Student: The target is the crossover junction endodeoxyribonuclease RusA. Its site is largely made of strands, where aromatic and aliphatic side chains lie among charged ones and polar backbone groups. How does a nanobody cover the greasy parts while still giving the polar groups partners?

The target sequence is: MLEFRSYTVPYPPSVNRIWRAVEGRVVLSKVGRDYYRKAEAHVLKPGRVPPAITGCCVVWVRLWMPDNRARDIDNPIKVLFDLLTRCKVWVDDSQVDELHVSRARDENGGRVDIIVQYN

The starting nanobody is: DVQLVESGGGLVQPGGSLRLSCAASGFTVGDSNMGWFRQAPGKEREFIGAIFPNSRNPFYAISEKGRFTISRDNSKNTLYLQMNSLRPEDTAVYYCAKIPSRSEANSEDRNYWGQGTLVTVSS

Folding the sequences together gives this model.
Amino acid sequence: MLEFRSYTVPYPPSVNRIWRAVEGRVVLSKVGRDYYRKAEAHVLKPGRVPPAITGCCVVWVRLWMPDNRARDIDNPIKVLFDLLTRCKVWVDDSQVDELHVSRARDENGGRVDIIVQYN
Amino acid sequence: DVQLVESGGGLVQPGGSLRLSCAASGFTVGDSNMGWFRQAPGKEREFIGAIFPNSRNPFYAISEKGRFTISRDNSKNTLYLQMNSLRPEDTAVYYCAKIPSRSEANSEDRNYWGQGTLVTVSS
């Protein structure tokens, strides 16, 4: 029985801006903390929270680019997968068997649309 | 009551075109994540693509060289699937669905499906 979930979240900062070294430790930066707070609110809306997906997943990601600056298409993926893991959409991102990513620049940008297919 | 009604299926020759419609009631298509799916005899339901709120650019699960185009008309609360250059392997029952989104207020956690419309591609 094939099931689907979808999410729309803010476009994440570069992976290089999410983390900082502080006193010999690697921690979330202010930018990282602000992003996850904001993005988690889009995933964990009040009301019923479905159980974490435990089986294999297929994921489609559409990146709506926030501007015209050059960006690597894969840069936001780890941040997005970490977001979904933090929100307990799935147990672990190793459940993802297929990932499809595309980007677009011709609409209001600065967001990411995600579809998760599972059984 | 969420309800989805597909129409526009039928018999078509290879190389032909069809436009499927999905009339929705009980919710606003323009505020929802909407998708098209198909199921050939003896096979699992296959995701074709989806369109998200405030977007005119659909997702496509299948990289099919642009034969299929998803669109919507918010004034008619209707989703469309334009299928061109049809082939016998496109023969299937086609379904539209409302895909649950946690980004929408009052969103349900269930997919809602139409009854399907049969497309037969045969000479």

Tutor: We can follow that through mutations, comparing each step with the baseline, the best design so far. All structures and changes in binding here are computed predictions rather than measurements. Numbering runs sequentially along each chain, without an antibody scheme.

Student: What does N111Y do in the binder's CDR3?

Tutor: It is predicted to weaken binding, so the baseline stays. Asn111 hydrogen-bonds to the target's Glu3, whereas tyrosine lies against Glu3 and Phe4 and bonds to the Phe4 backbone. However, binder Ile99 loses target Phe4, and binder Pro100 loses its backbone pairing with target Ser6. The large ring may make room for itself at their expense.

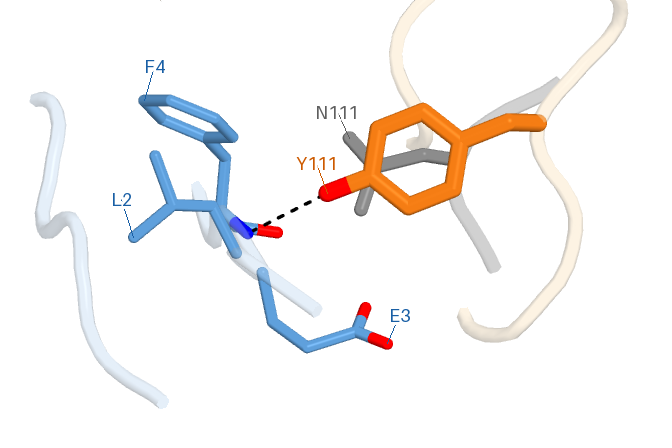
N111Y is shown with the old side chain gray, the new one orange, and target Leu2, Glu3 and Phe4 blue. Only one of the repeated predictions is pictured each time, with dashes for its possible hydrogen bonds; the text goes by what most predictions agree on, which may be fewer bonds.

Student: And N57Y in CDR2 with S101Q in CDR3?

Tutor: Predicted affinity is about the same, and neither is kept. Tyr57 retains the asparagine's contacts with target Arg62 and Trp64 and adds Ala104. Gln101, like serine, only grazes target Ser6. Binder Arg102 meanwhile loses target Tyr7, Arg48 and Pro50, which may offset the added packing.

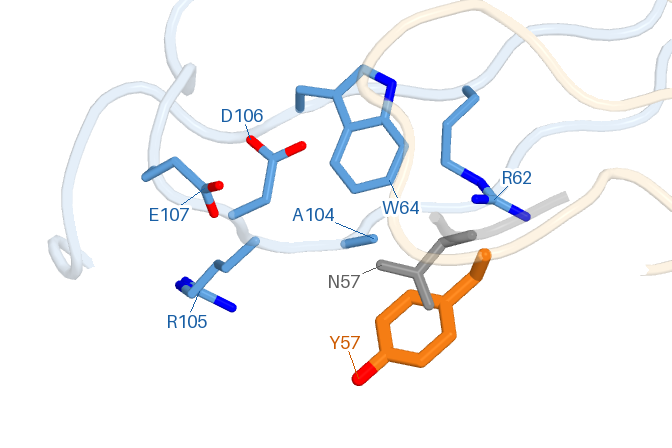
N57Y is shown near target Arg62, Trp64 and Ala104.

Student: What about N33E in CDR1 with P100A in CDR3?

Tutor: The pair leaves predicted binding essentially unchanged and is set aside. Position 33 trades a hydrogen bond to target Ser6 for packing against it. Ala100 keeps the proline's backbone bonds to Ser6, which suggests that those bonds do not need the ring.

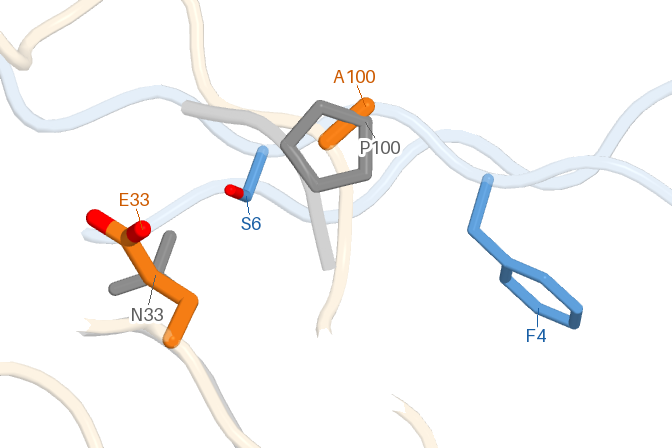
P100A and N33E appear beside target Phe4 and Ser6.

Student: How do S103P and E108Y, both in CDR3, fare together?

Tutor: No real change in affinity is expected, so the baseline stands. Ser103 touches target Thr8 and hydrogen-bonds to its backbone, while proline rests against target Pro50 instead. Position 108 has no lasting contact either way. Bonds from binder Arg102 to target Arg48 and from binder Asn111 to target Glu3 also disappear. The contacts do not explain why this costs so little.

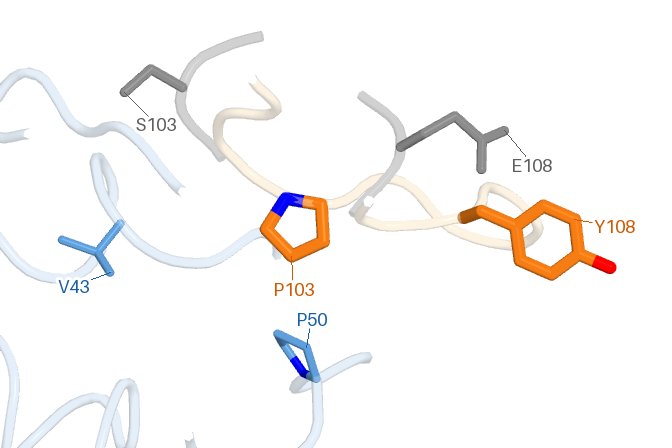
S103P and E108Y are shown with target Val43 and Pro50, the old binder laid onto the new pose.

Student: What happens with S101F?

Tutor: This design is predicted to bind more tightly and becomes the baseline. Where serine only brushes target Ser6, phenylalanine lies along Ser6, Tyr7 and Thr8, plausibly shielding that strand from water. Other contacts shift too: binder Arg102 exchanges target Arg48 and Pro50 for Ala41 and His42.

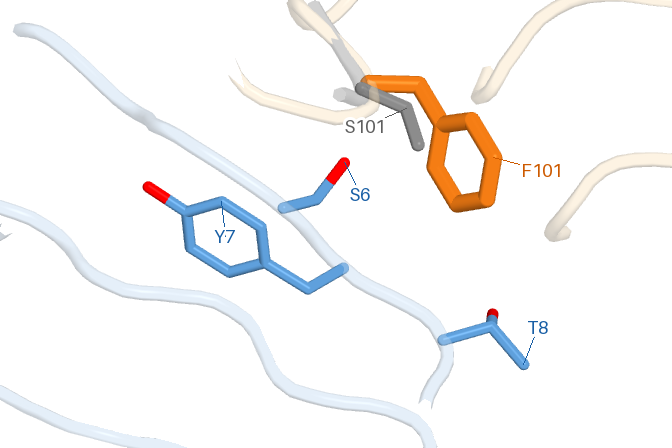
S101F is shown alongside target Ser6, Tyr7 and Thr8.

Student: And F101N at that same position?

Tutor: Predicted affinity decreases, so Phe101 stays. Asparagine touches target Tyr7 and hydrogen-bonds to Thr8, but no longer covers Ser6. Farther away, CDR2 gains bonds to target Arg62 and loses others to Glu107. One new hydrogen bond at 101 seems a poor substitute for the ring's broad surface.

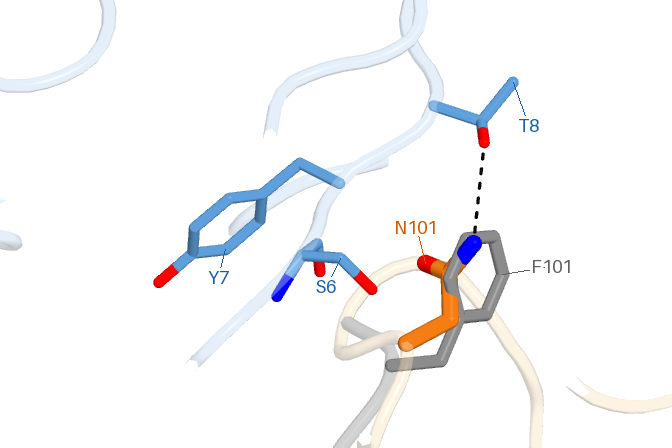
F101N is shown alongside target Ser6, Tyr7 and Thr8.

Student: What does P58K do in CDR2?

Tutor: It brings a large predicted loss and is dropped. Proline makes only glancing contact with target Arg62, while Lys58 bonds to it through its backbone. Binder Asn57 gains hydrogen bonds too, but binder Ser55 and Arg56 lose theirs to target Glu107, and binder Phe47 leaves target Ile115. Positive charge near Arg62 may be unfavorable, though these contacts hardly explain the size of the loss.

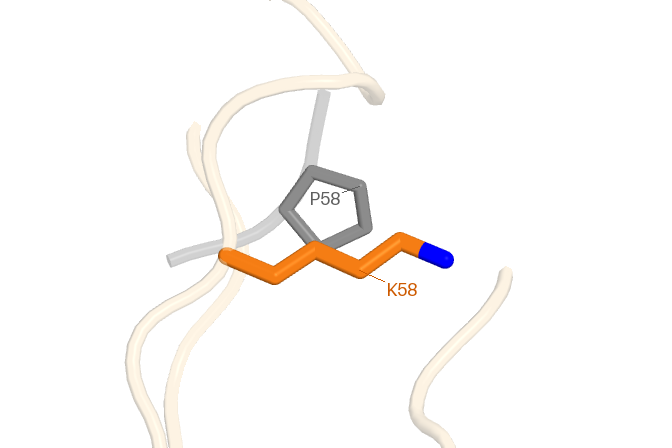
P58K is shown with no target residue close enough to be drawn.

Student: What about R102L in CDR3?

Tutor: It is expected to enhance affinity and is carried forward. In this baseline, arginine reaches target His42, Val43 and Lys45 and bonds to the backbones of Ala41 and Leu44. Leucine instead settles against target Arg5 and Tyr7, preserving the backbone pairing with Ser6. Binder Pro100 now meets target Phe4, and binder Ser103 engages target Tyr7 and Thr8. A shorter, nonpolar side chain apparently lets the loop fit the strand more closely.

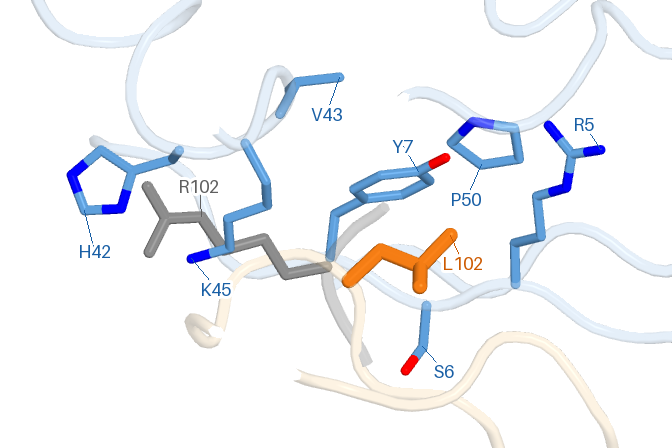
R102L appears among target Arg5, Ser6, Tyr7, His42, Val43 and Lys45.

Student: How does N111D compare with that baseline?

Tutor: It is predicted to bind far more weakly and is discarded. Asn111 by now rests against target Phe4, while aspartate holds no consistent contact. The two are almost the same size, so charge is the likely cause: a carboxylate is costly to strip of water beside a nonpolar ring, and target Glu3 may repel it.

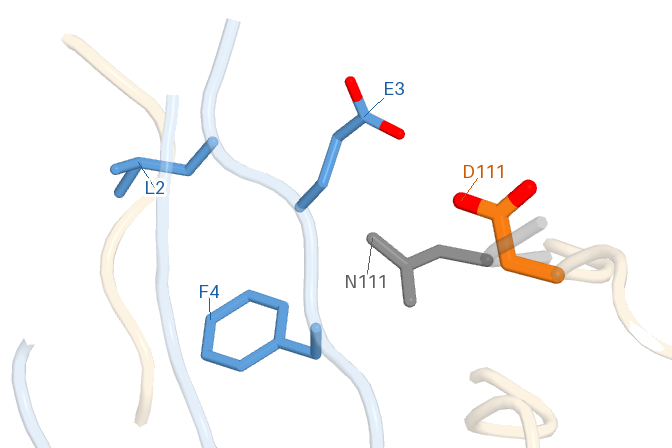
N111D is shown near target Leu2, Glu3 and Phe4.

Student: And N33V together with N111I?

Tutor: Predicted affinity increases, and both join the baseline. Val33 replaces a hydrogen bond to target Ser6 with packing. Ile111 keeps the contact with target Phe4 but offers it a hydrocarbon surface in place of an amide. That seems a better chemical match, although this step cannot divide the credit between the mutations.

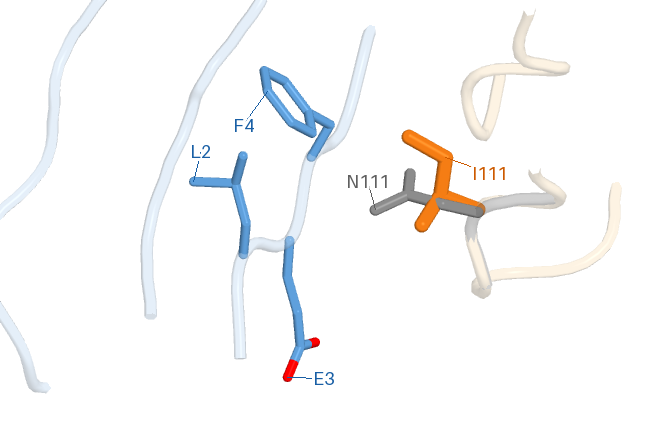
N111I is shown near target Leu2, Glu3 and Phe4.

Student: What comes of S103R with E104D in CDR3?

Tutor: Together they are expected to reduce affinity, so the pair is not adopted. Ser103 sits against target Tyr7, bonds to the backbones of Thr8 and His42, and uses its own backbone to bond to Lys45. Arginine contacts only His42. At 104, glutamate's faint contacts with target Lys45 and Arg48 vanish. Losing the serine's network may matter most, but this pair alone cannot show that.

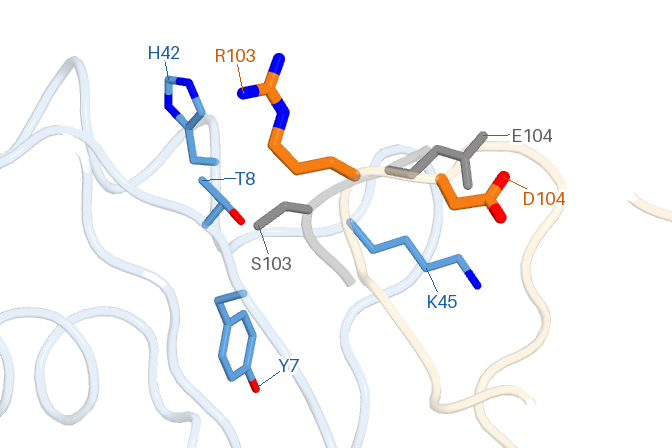
S103R and E104D appear with target Tyr7, Thr8, His42 and Lys45.

Student: What about A105Y, a little farther along the loop?

Tutor: Predicted binding holds level, and Ala105 remains. Alanine's backbone bond to target Arg48 gives way to tyrosine packing against Lys45 and Pro46, with a bond to the Pro46 backbone. It looks like an even exchange on this target loop.

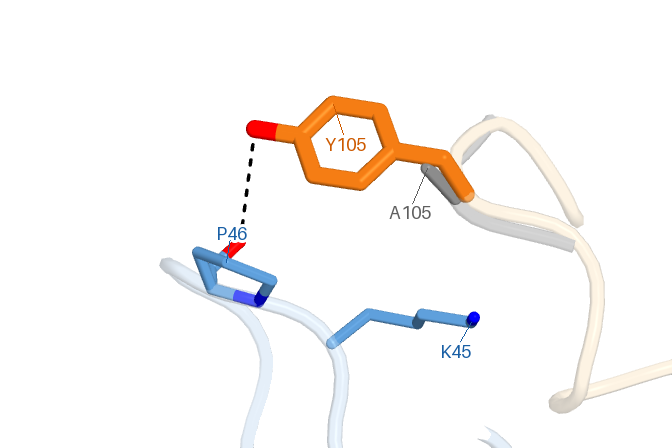
A105Y is shown beside target Lys45 and Pro46.

Student: And P58W, back in CDR2?

Tutor: It makes little difference to predicted affinity and is not retained. Tryptophan, like proline, only skims target Arg62. Since this bulky replacement is tolerated, the predicted loss with lysine more likely reflects its charge than its size or the removal of proline.

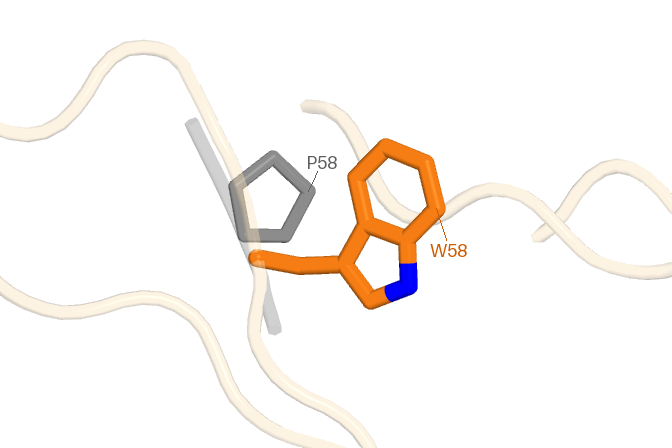
P58W is shown with no target residue near enough to be drawn.

Student: What does E108Y do on its own?

Tutor: The design is predicted to bind about as tightly as before, so Glu108 stays. Glutamate scarcely reaches target Arg48, while tyrosine lies against both Arg48 and Pro50. Binder Ser107, however, loses its backbone bond to Arg48, perhaps cancelling the benefit.

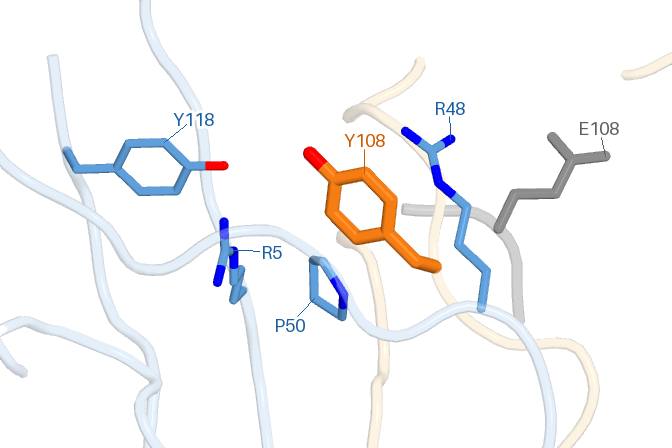
E108Y appears among target Arg5, Arg48, Pro50 and Tyr118.

Student: How does S103Q fare?

Tutor: It is predicted to weaken binding, and serine is retained. Glutamine keeps the bond to the target's Thr8 backbone and touches Thr8 and His42, but gives up Tyr7 and the bonds to His42 and Lys45. Next door, binder Leu102 gains a bond to target Lys45 while losing Arg5, Tyr7 and its pairing with Ser6. The longer side chain seems to lever the loop off the strand.

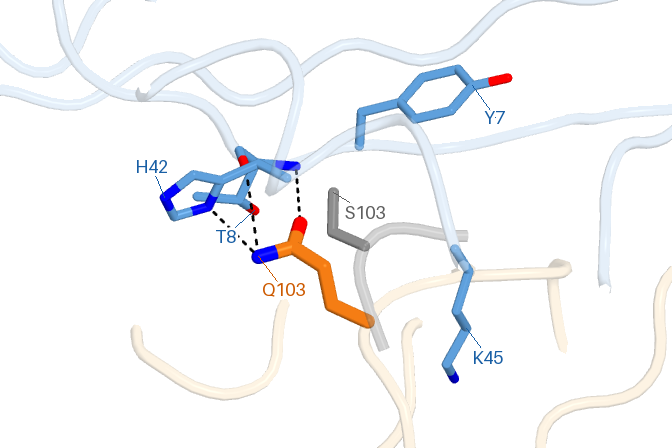
S103Q is shown with target Tyr7, Thr8, His42 and Lys45.

Student: And E104D by itself?

Tutor: That is a predicted gain, and it enters the baseline. In place of glutamate's faint contacts, Asp104 makes a backbone hydrogen bond to target Arg48. Binder Asp109 also gains a salt bridge to target Arg5, while binder Ala105 and Phe47 meet target Lys45 and Phe4, respectively. The shorter side chain may help indirectly, by letting the loop settle. This also points to S103R as the liability in the earlier pair.

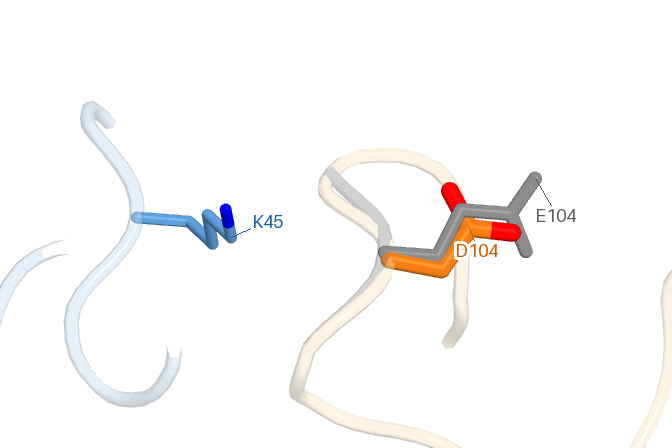
E104D is shown near target Lys45.

Student: Which design comes out best overall?

Tutor: The one carrying N33V, S101F, R102L, E104D and N111I. It is predicted to bind far more tightly than the start, and its interface is modelled with confidence.

Its sequence is: DVQLVESGGGLVQPGGSLRLSCAASGFTVGDSVMGWFRQAPGKEREFIGAIFPNSRNPFYAISEKGRFTISRDNSKNTLYLQMNSLRPEDTAVYYCAKIPFLSDANSEDRIYWGQGTLVTVSS

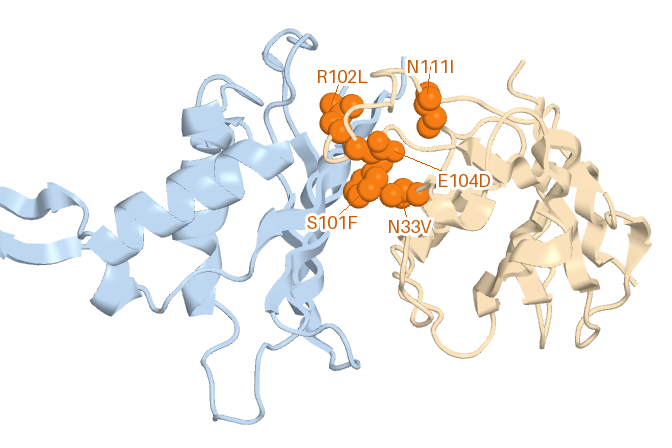
The whole final complex is shown with the target pale blue, the binder pale orange, and side chains that differ from the start as orange spheres.

Student: So what does this target want from a binder?

Tutor: The predictions favor a CDR3 fitted closely to the target strand from Phe4 to Thr8, with the backbones of binder positions 100 and 102 paired to target Ser6. Around those bonds, they favor an aromatic ring at binder position 101, leucine over arginine at 102, a small serine at 103 and the shorter acid at 104. Branched nonpolar residues at 33 and 111 are favored as a pair. Binder Phe37, Phe47, Phe52 and Phe59 together cover target Phe4, Trp60 and Ile115, though no step tests them.

The predictions disfavor aspartate or tyrosine at binder position 111, lysine at 58, asparagine in place of Phe101, and long side chains at 103. Aromatic rings at 58, 105 or 108 bring no predicted gain. Added contact appears most useful where it covers the strand and leaves the backbone pairing intact.